# Changing a nanobody against an Fe2+/Zn2+ uptake regulation protein

The target, an Fe2+/Zn2+ uptake regulation protein from Campylobacterales: MKLIEQIKNSGLKATPSRVELLESLYLSNSPQSYEDIRNNFSMDKATFYRNMATFEEKGFISSIESPDKRRYYEYVDKKHAHFFCLSCGNIECLREKIFELENYQIETITVKGYCPKCIKKDEV

The starting nanobody, numbered sequentially along its chain: QVQLVESGGGLVQAGGSLRLSCAVSGRTVDDVISGWFRQAPGKEREFVATISTSGAAALYADSVKGRFTISRDTAKNMVFLQMNSLKIEDTALYYCAVVEYSVKRPFRTPPGYDYWGQGTQVTVSS

Co-folded model of the target and the binder:
């Protein structure tokens, strides 16, 4: 079922701005903050966060709070971990890492450290 | 049976423009995620741009952002890449690629796409 049809079936009005925003998250390889995508939309900050709350309530996206307290959003996908670089602040999806605990329901997995670019930068 | 045919490549001077076309058959552009990739001699195939099934969202490689625009025409069932302010480093074989809408894939990488054209050569001269 195409994304625009999923939006309509959820009971939301599929406005052009909602379709564009949700499809942009769908195409993205990494979680996105408001600051990462604000220049691509005419939507103001309050409207953006209202749409994100609505999309999260309807199950289209998940939110992730990074260690620096910024909120990131991603299209709902198979559960996976995120890597956060403590030097440059980049966030990555770790889709090939599987973490399971018997009889636990894991909601999030966050890995913190230094990415390869930042390790090379600090070698001098 | 999905077939992609690129056209519009050629020789162009630096600073010039070209528009690449990709004729899609066997699927409608409304049902696929479409992208452009390029490969320079001796290098890996790299992402250029991708566009959603509705055409409402597009993403670009940093090296082409602001200069290139991906678009599509549903009536003609075509995907386009408008290339402006061309640089010598844009010289490459340009590929059109599509994948049917389904599960989320790594749309900024070649494994994200199932169907590929044979490519059209773009050569930028000084």
């Amino acid at each position: 079922m195409k994304l625009i049809e999923q939006i309509k079936n959820s009971g939301l009005k599929a406005t052009p701005s909602r379709v564009e925003l949700l499809e942009s998250l769908y195409l993205s390889n990494s979680p996105q903050s408001y600051e990462d995508i604000r220049n691509n939309f005419s939507m103001d900050k309050a409207t953006f966060y209202r749409n994100m709350a609505t999309f999260e309530e309807k199950g289209f996206i998940s939110s992730i709070e990074s260690p620096d307290k910024r909120r990131y959003y991603e299209y709902v996908d198979k559960k996976h971990a995120h890597f956060f670089c403590l030097s440059c602040g980049n966030i990555e999806c770790l889709r090939e890492k599987i973490f399971e605990l018997e009889n636990y329901q894991i909601e999030t997995i966050t890995v913190k450290g230094y990415c390869p670019k930042c390790i090379k930068k600090d070698e001098v | 049976q999905v077939q992609l045919v690129e056209s519009g490549g050629g020789l162009v001077q630096a600073g010039g423009s070209l528009r690449l076309s990709c004729a899609v058959s066997g699927r409608t552009v409304d049902d696929v995620i479409s992208g452009w990739f390029r490969q320079a001699p001796g290098k890996e195939r790299e992402f250029v741009a991708t566009i959603s099934t509705s055409g409402a969202a597009a993403l670009y490689a940093d090296s082409v952002k602001g200069r290139f625009t991906i678009s599509r025409d549903t009536a003609k069932n075509m995907v386009f890449l408008q290339m402006n302010s061309l640089k010598i480093e844009d010289t490459a074989l340009y590929y059109c690629a599509v994948v049917e809408y389904s599960v989320k894939r790594p749309f900024r990488t070649p494994p994200g796409y199932d169907y590929w054209g044979q490519g059209t050569q773009v050569t930028v001269s000084s």

All structures and outcomes here were computed by a structural model and remain unverified predictions.

## Trial 1: D31E, K104N, F107R

The starting binder served as the first template, the best design so far. Its D31 formed a salt bridge with target K2. Its K104 hydrogen-bonded to the target backbone at Y26 and S28 and lay against Y26, Y75 and D77, while F107 packed on Y26 and L27.

Next to the template, the variant was predicted to bind worse. It had no reliable pose, though shortening K104 or replacing an aromatic ring with a charge could have cost contacts.

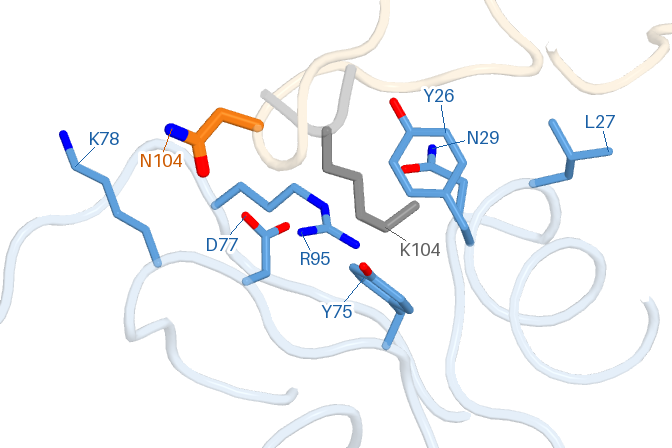
K104N near target Y26, Y75 and D77, with the old side chain gray, the new one orange and target residues blue. In every panel, a dashed line is a polar contact in that particular model; the text follows the consensus of the predictions, so the two can differ.

## Trial 2: D31P, Y101F, P106E

Binder D31 paired with target K2, and P106 grazed target N29. Y101, in the binder's CDR3 loop, packed against target M1, K2, L3 and Y26 and hydrogen-bonded to Q6.

The model classed this variant as affinity-lowering and could not place it confidently. Adding one proline and removing another may have disturbed the loops.

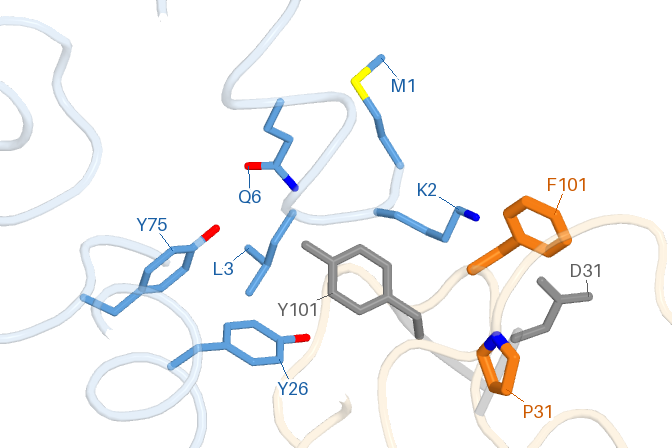
Y101F and D31P near target K2, L3, Q6 and Y26.

## Trial 3: T28S, A56V, Y101V

Binder T28 had no steady contact, A56 rested on target E20, and Y101 spanned the target's first residues and Y26.

With these changes, predicted binding stayed put, and the template was kept. S28 remained uninvolved, V56 still touched E20, and V101 retained only Y26. Binder A57 also lost target S24. The reduced contacts did not explain the even result, but Y26 may have been the partner that mattered most for position 101.

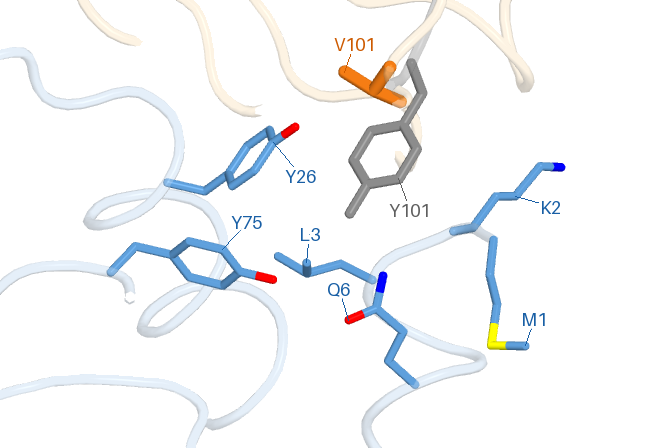
Y101V near target L3, Q6 and Y26.

## Trial 4: S52D, A58P, R105K

Binder S52, in CDR2, nestled against target E23 and hydrogen-bonded to it. A58 and R105 only brushed target L27 and N29, respectively.

Compared with the template, the variant was expected to bind far worse, and no dependable pose emerged. An aspartate beside E23 would bring two negative charges together, although the proline could also have been responsible.

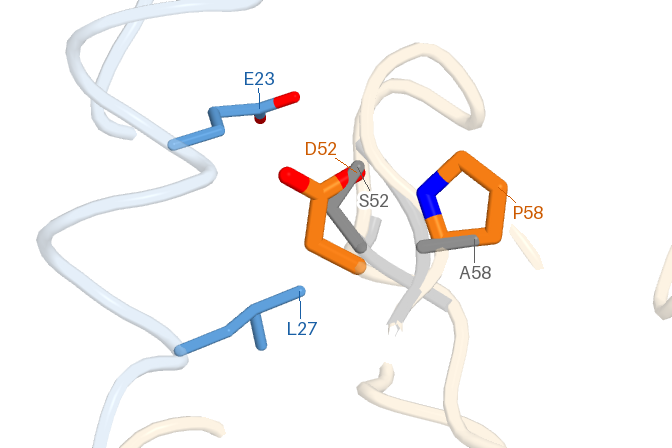
S52D and A58P, overlaid on the template's pose, near target E23 and L27.

## Trial 5: Y101F, P106N

Binder Y101 bonded to target Q6 through its hydroxyl, and P106 lightly touched target N29.

This pair was predicted to be affinity-enhancing and became the template. F101 kept its packing on M1, K2, L3 and Y26 without the Q6 bond, and N106 still only grazed N29. Binder S102 gained a backbone hydrogen bond to target Y26, while R108 lost N29. The hydroxyl thus seemed dispensable, and removing the proline may have let CDR3 settle. Trial 2 had also included Y101F, so its setback more likely came from D31P or P106E.

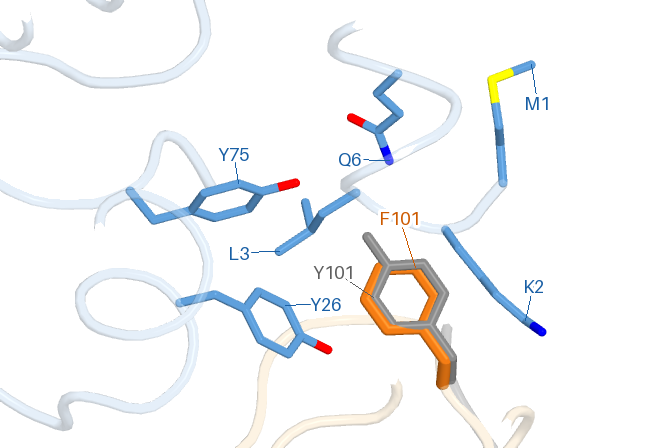
Y101F near target K2, L3, Q6 and Y26.

## Trial 6: D31A, S52N

Binder D31 supplied the salt bridge to target K2, and S52 the hydrogen bond to target E23.

Making both changes sent predicted binding sharply down and left the pose uncertain. Alanine could not form a salt bridge, and asparagine, though polar, may have been too large for the serine's place.

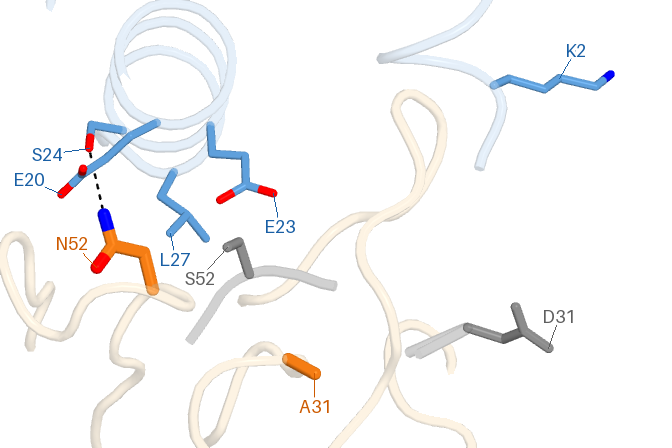
S52N and D31A near target K2, E23 and L27.

## Trial 7: D31G, S52K, F107L

Binder D31 and S52 held target K2 and E23, while F107 covered target Y26 and L27.

Beside the template, this variant was modelled as binding far worse, with no trustworthy pose. Lysine might have complemented E23, but its length may not have fitted. The lost salt bridge and aromatic ring were equally plausible causes.

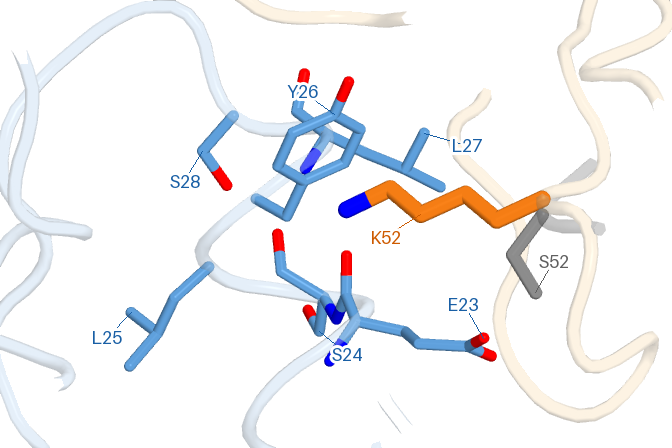
S52K, overlaid on the template's pose, near target E23, S24 and L27.

## Trial 8: S52I, S102Y, N106A

Binder S52 bonded to target E23, S102 made a backbone hydrogen bond with target Y26, and N106 skimmed target N29.

The prediction marked this variant as strongly affinity-lowering, and its placement was unresolved. Isoleucine offered E23 no hydroxyl, and tyrosine may have crowded the close approach to Y26.

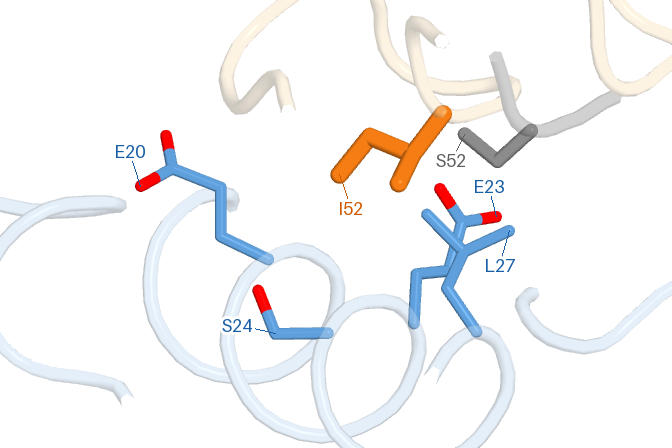
S52I near target E23, S24 and L27.

## Trial 9: D30W, T50M, S102I

Binder D30 and S102 made backbone hydrogen bonds with target K2 and Y26, respectively. T50 just reached target L27.

With these substitutions, computed binding fell steeply, and the model found no convincing pose. All three added bulk, which may have kept the two surfaces apart.

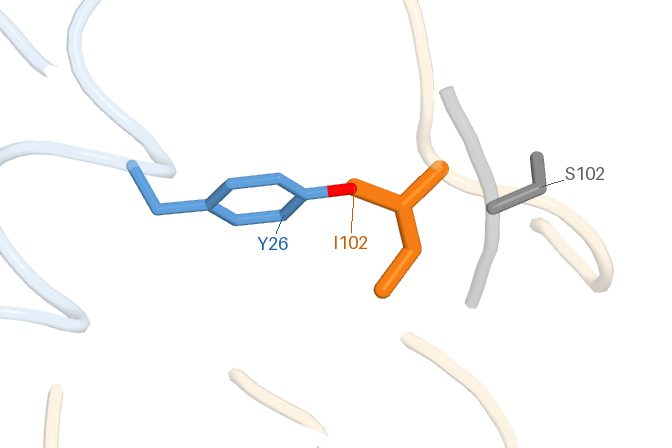
S102I, overlaid on the template's pose, near target Y26.

## Trial 10: S52N, A57N

Both positions faced a target helix, with binder S52 bonded to E23 and A57 packed on E23 and S24.

Relative to the template, the variant was predicted to bind far worse. It lacked a reliable pose, but the result suggested that this part of CDR2 had little room for larger side chains.

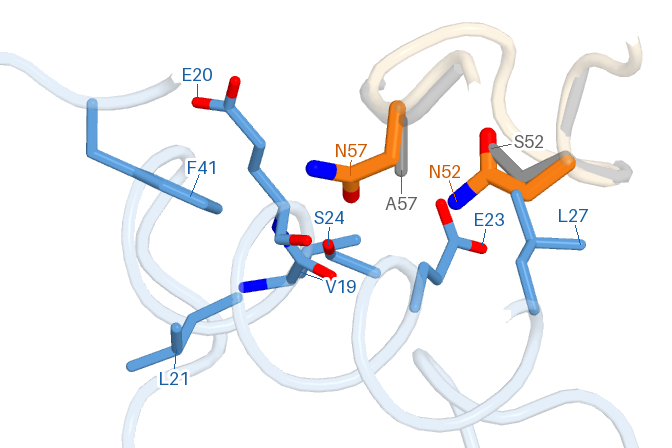
A57N and S52N, overlaid on the template's pose, near target E20, E23, S24 and L27.

## Trial 11: A57N, F107T

Binder A57 sat against target E23 and S24, and F107 against target Y26 and L27.

This variant was rated strongly affinity-lowering in the model, again without a settled pose. Asparagine could have crowded the helix, while threonine would cover much less of the hydrophobic patch.

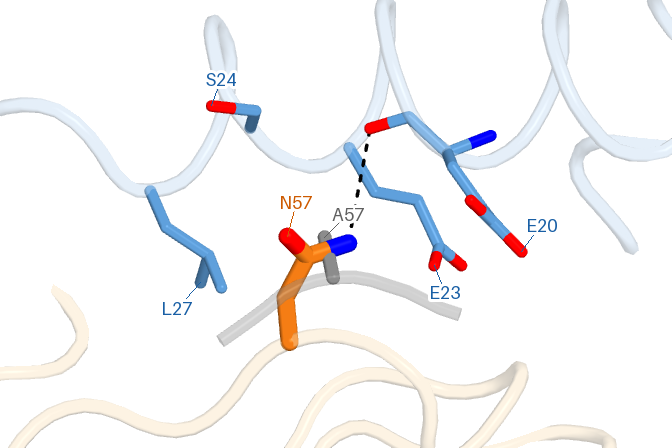
A57N near target E20, E23, S24 and L27.

## Trial 12: A56R, S102G, V103E

Binder A56 touched only target E20. S102 made its backbone bond with target Y26, which V103 barely reached.

When these changes were made, predicted binding went up, and the variant became the template. R56 stretched across target P16, V19 and E20, G102 kept the backbone bond, and E103 formed a salt bridge with target K78. Binder T53 and S54 gained hydrogen bonds to target E23, while K104 lost Y75. Longer reach and charge pairing probably helped, though no change was tested alone. Glycine also fitted the idea that position 102 needed to stay small.

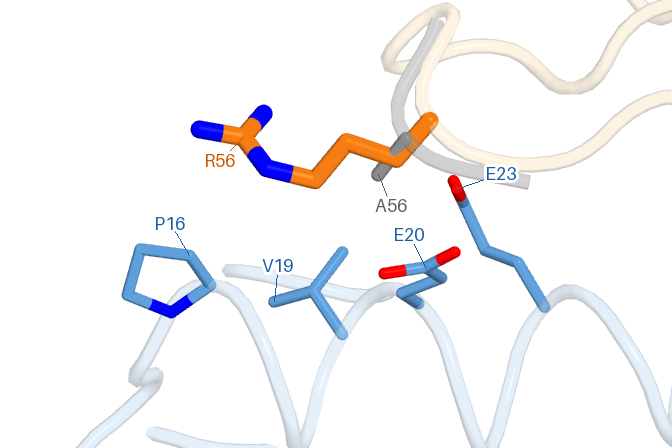
A56R near target P16, V19, E20 and E23.

## Trial 13: S54F, L59I

Binder S54 hydrogen-bonded to target E23 through both side chain and backbone, and L59 packed on target L27.

The variant and the template were predicted to bind about equally well, so the template stayed. F54 kept the backbone bond and packed on target I4, V19 and E23, while I59 still met L27. New packing may have offset the lost hydroxyl bond.

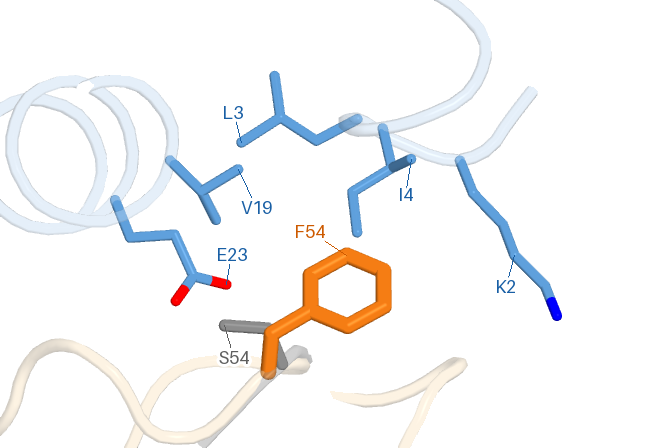
S54F near target I4, V19 and E23.

## Trial 14: I33T, T53P

Binder I33, in CDR1, packed on target Y26 and L27, and T53 hydrogen-bonded to target E23.

The pair was computed to be affinity-enhancing and was carried forward as the template. Both new residues only grazed their former partners. Binder S52 gained packing on target L27, while F101 lost K2. These contacts did not account for the gain, although proline may have stiffened CDR2 in a suitable shape.

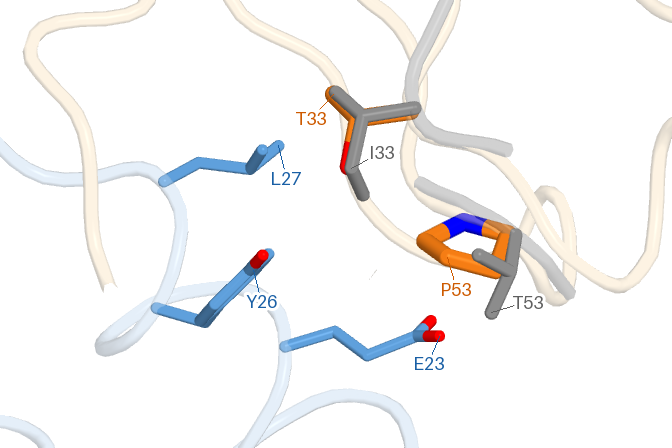
I33T and T53P near target E23, Y26 and L27.

## Trial 15: D30Y, K104G, F107Y

Binder D30 now only brushed target K2. K104 bonded to the target backbone at L25, Y26 and S28 and lay against D77, close to the like-charged R95. F107 packed on target Y26 and L27.

With these changes, predicted binding went down, and the template stood. Y30 grazed target I4, G104 made a backbone bond with R95, and Y107 kept its packing and added a hydrogen bond to Y26. Binder D31 lost its salt bridge to K2. That loss and the missing lysine bonds probably outweighed the new contacts.

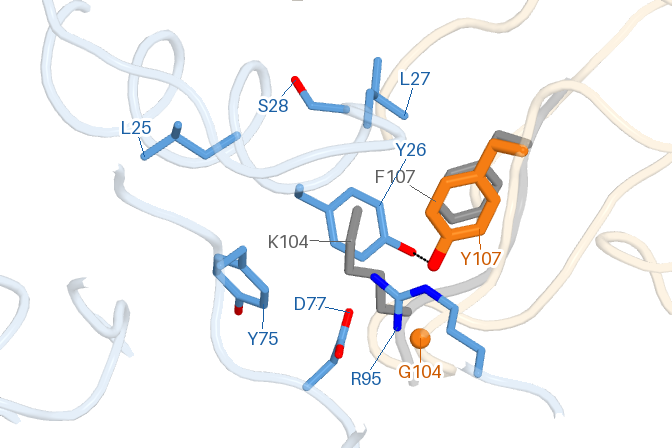
K104G and F107Y near target L25, Y26, L27, S28, D77 and R95.

## What the predictions favor

The best design came from trial 14 and carried I33T, T53P, A56R, Y101F, S102G, V103E and P106N. It was predicted to bind far better than the start, with a confidently modelled interface.

Its sequence: QVQLVESGGGLVQAGGSLRLSCAVSGRTVDDVTSGWFRQAPGKEREFVATISPSGRAALYADSVKGRFTISRDTAKNMVFLQMNSLKIEDTALYYCAVVEFGEKRNFRTPPGYDYWGQGTQVTVSS

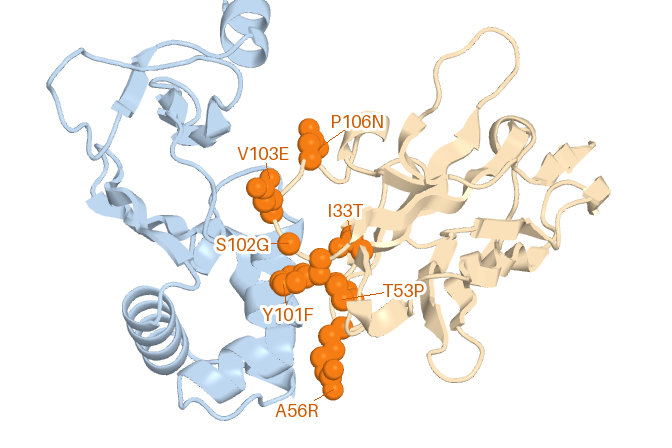
The whole final complex, with the target pale blue, the binder pale orange and side chains that differ from the start as orange spheres.

The predictions favored a binder that covered target Y26 and L27 with hydrophobic side chains, here F101, F107 and L59, and met target E23 with the small residues S52 and A57. Binder position 54 tolerated serine or phenylalanine, and position 102 seemed to need serine or glycine for its backbone bond to Y26.

Around this core, the model favored a long arginine at 56 across target P16, V19 and E20, and a lysine at 104 bonding to the target backbone. Acidic residues at 31 and 103 paired with target K2 and K78.

The changes to avoid appeared to be added bulk at 52, 57 or 102 and replacement of D31, K104 or F107. Each was tried only alongside other changes, so these cautions remained inferences.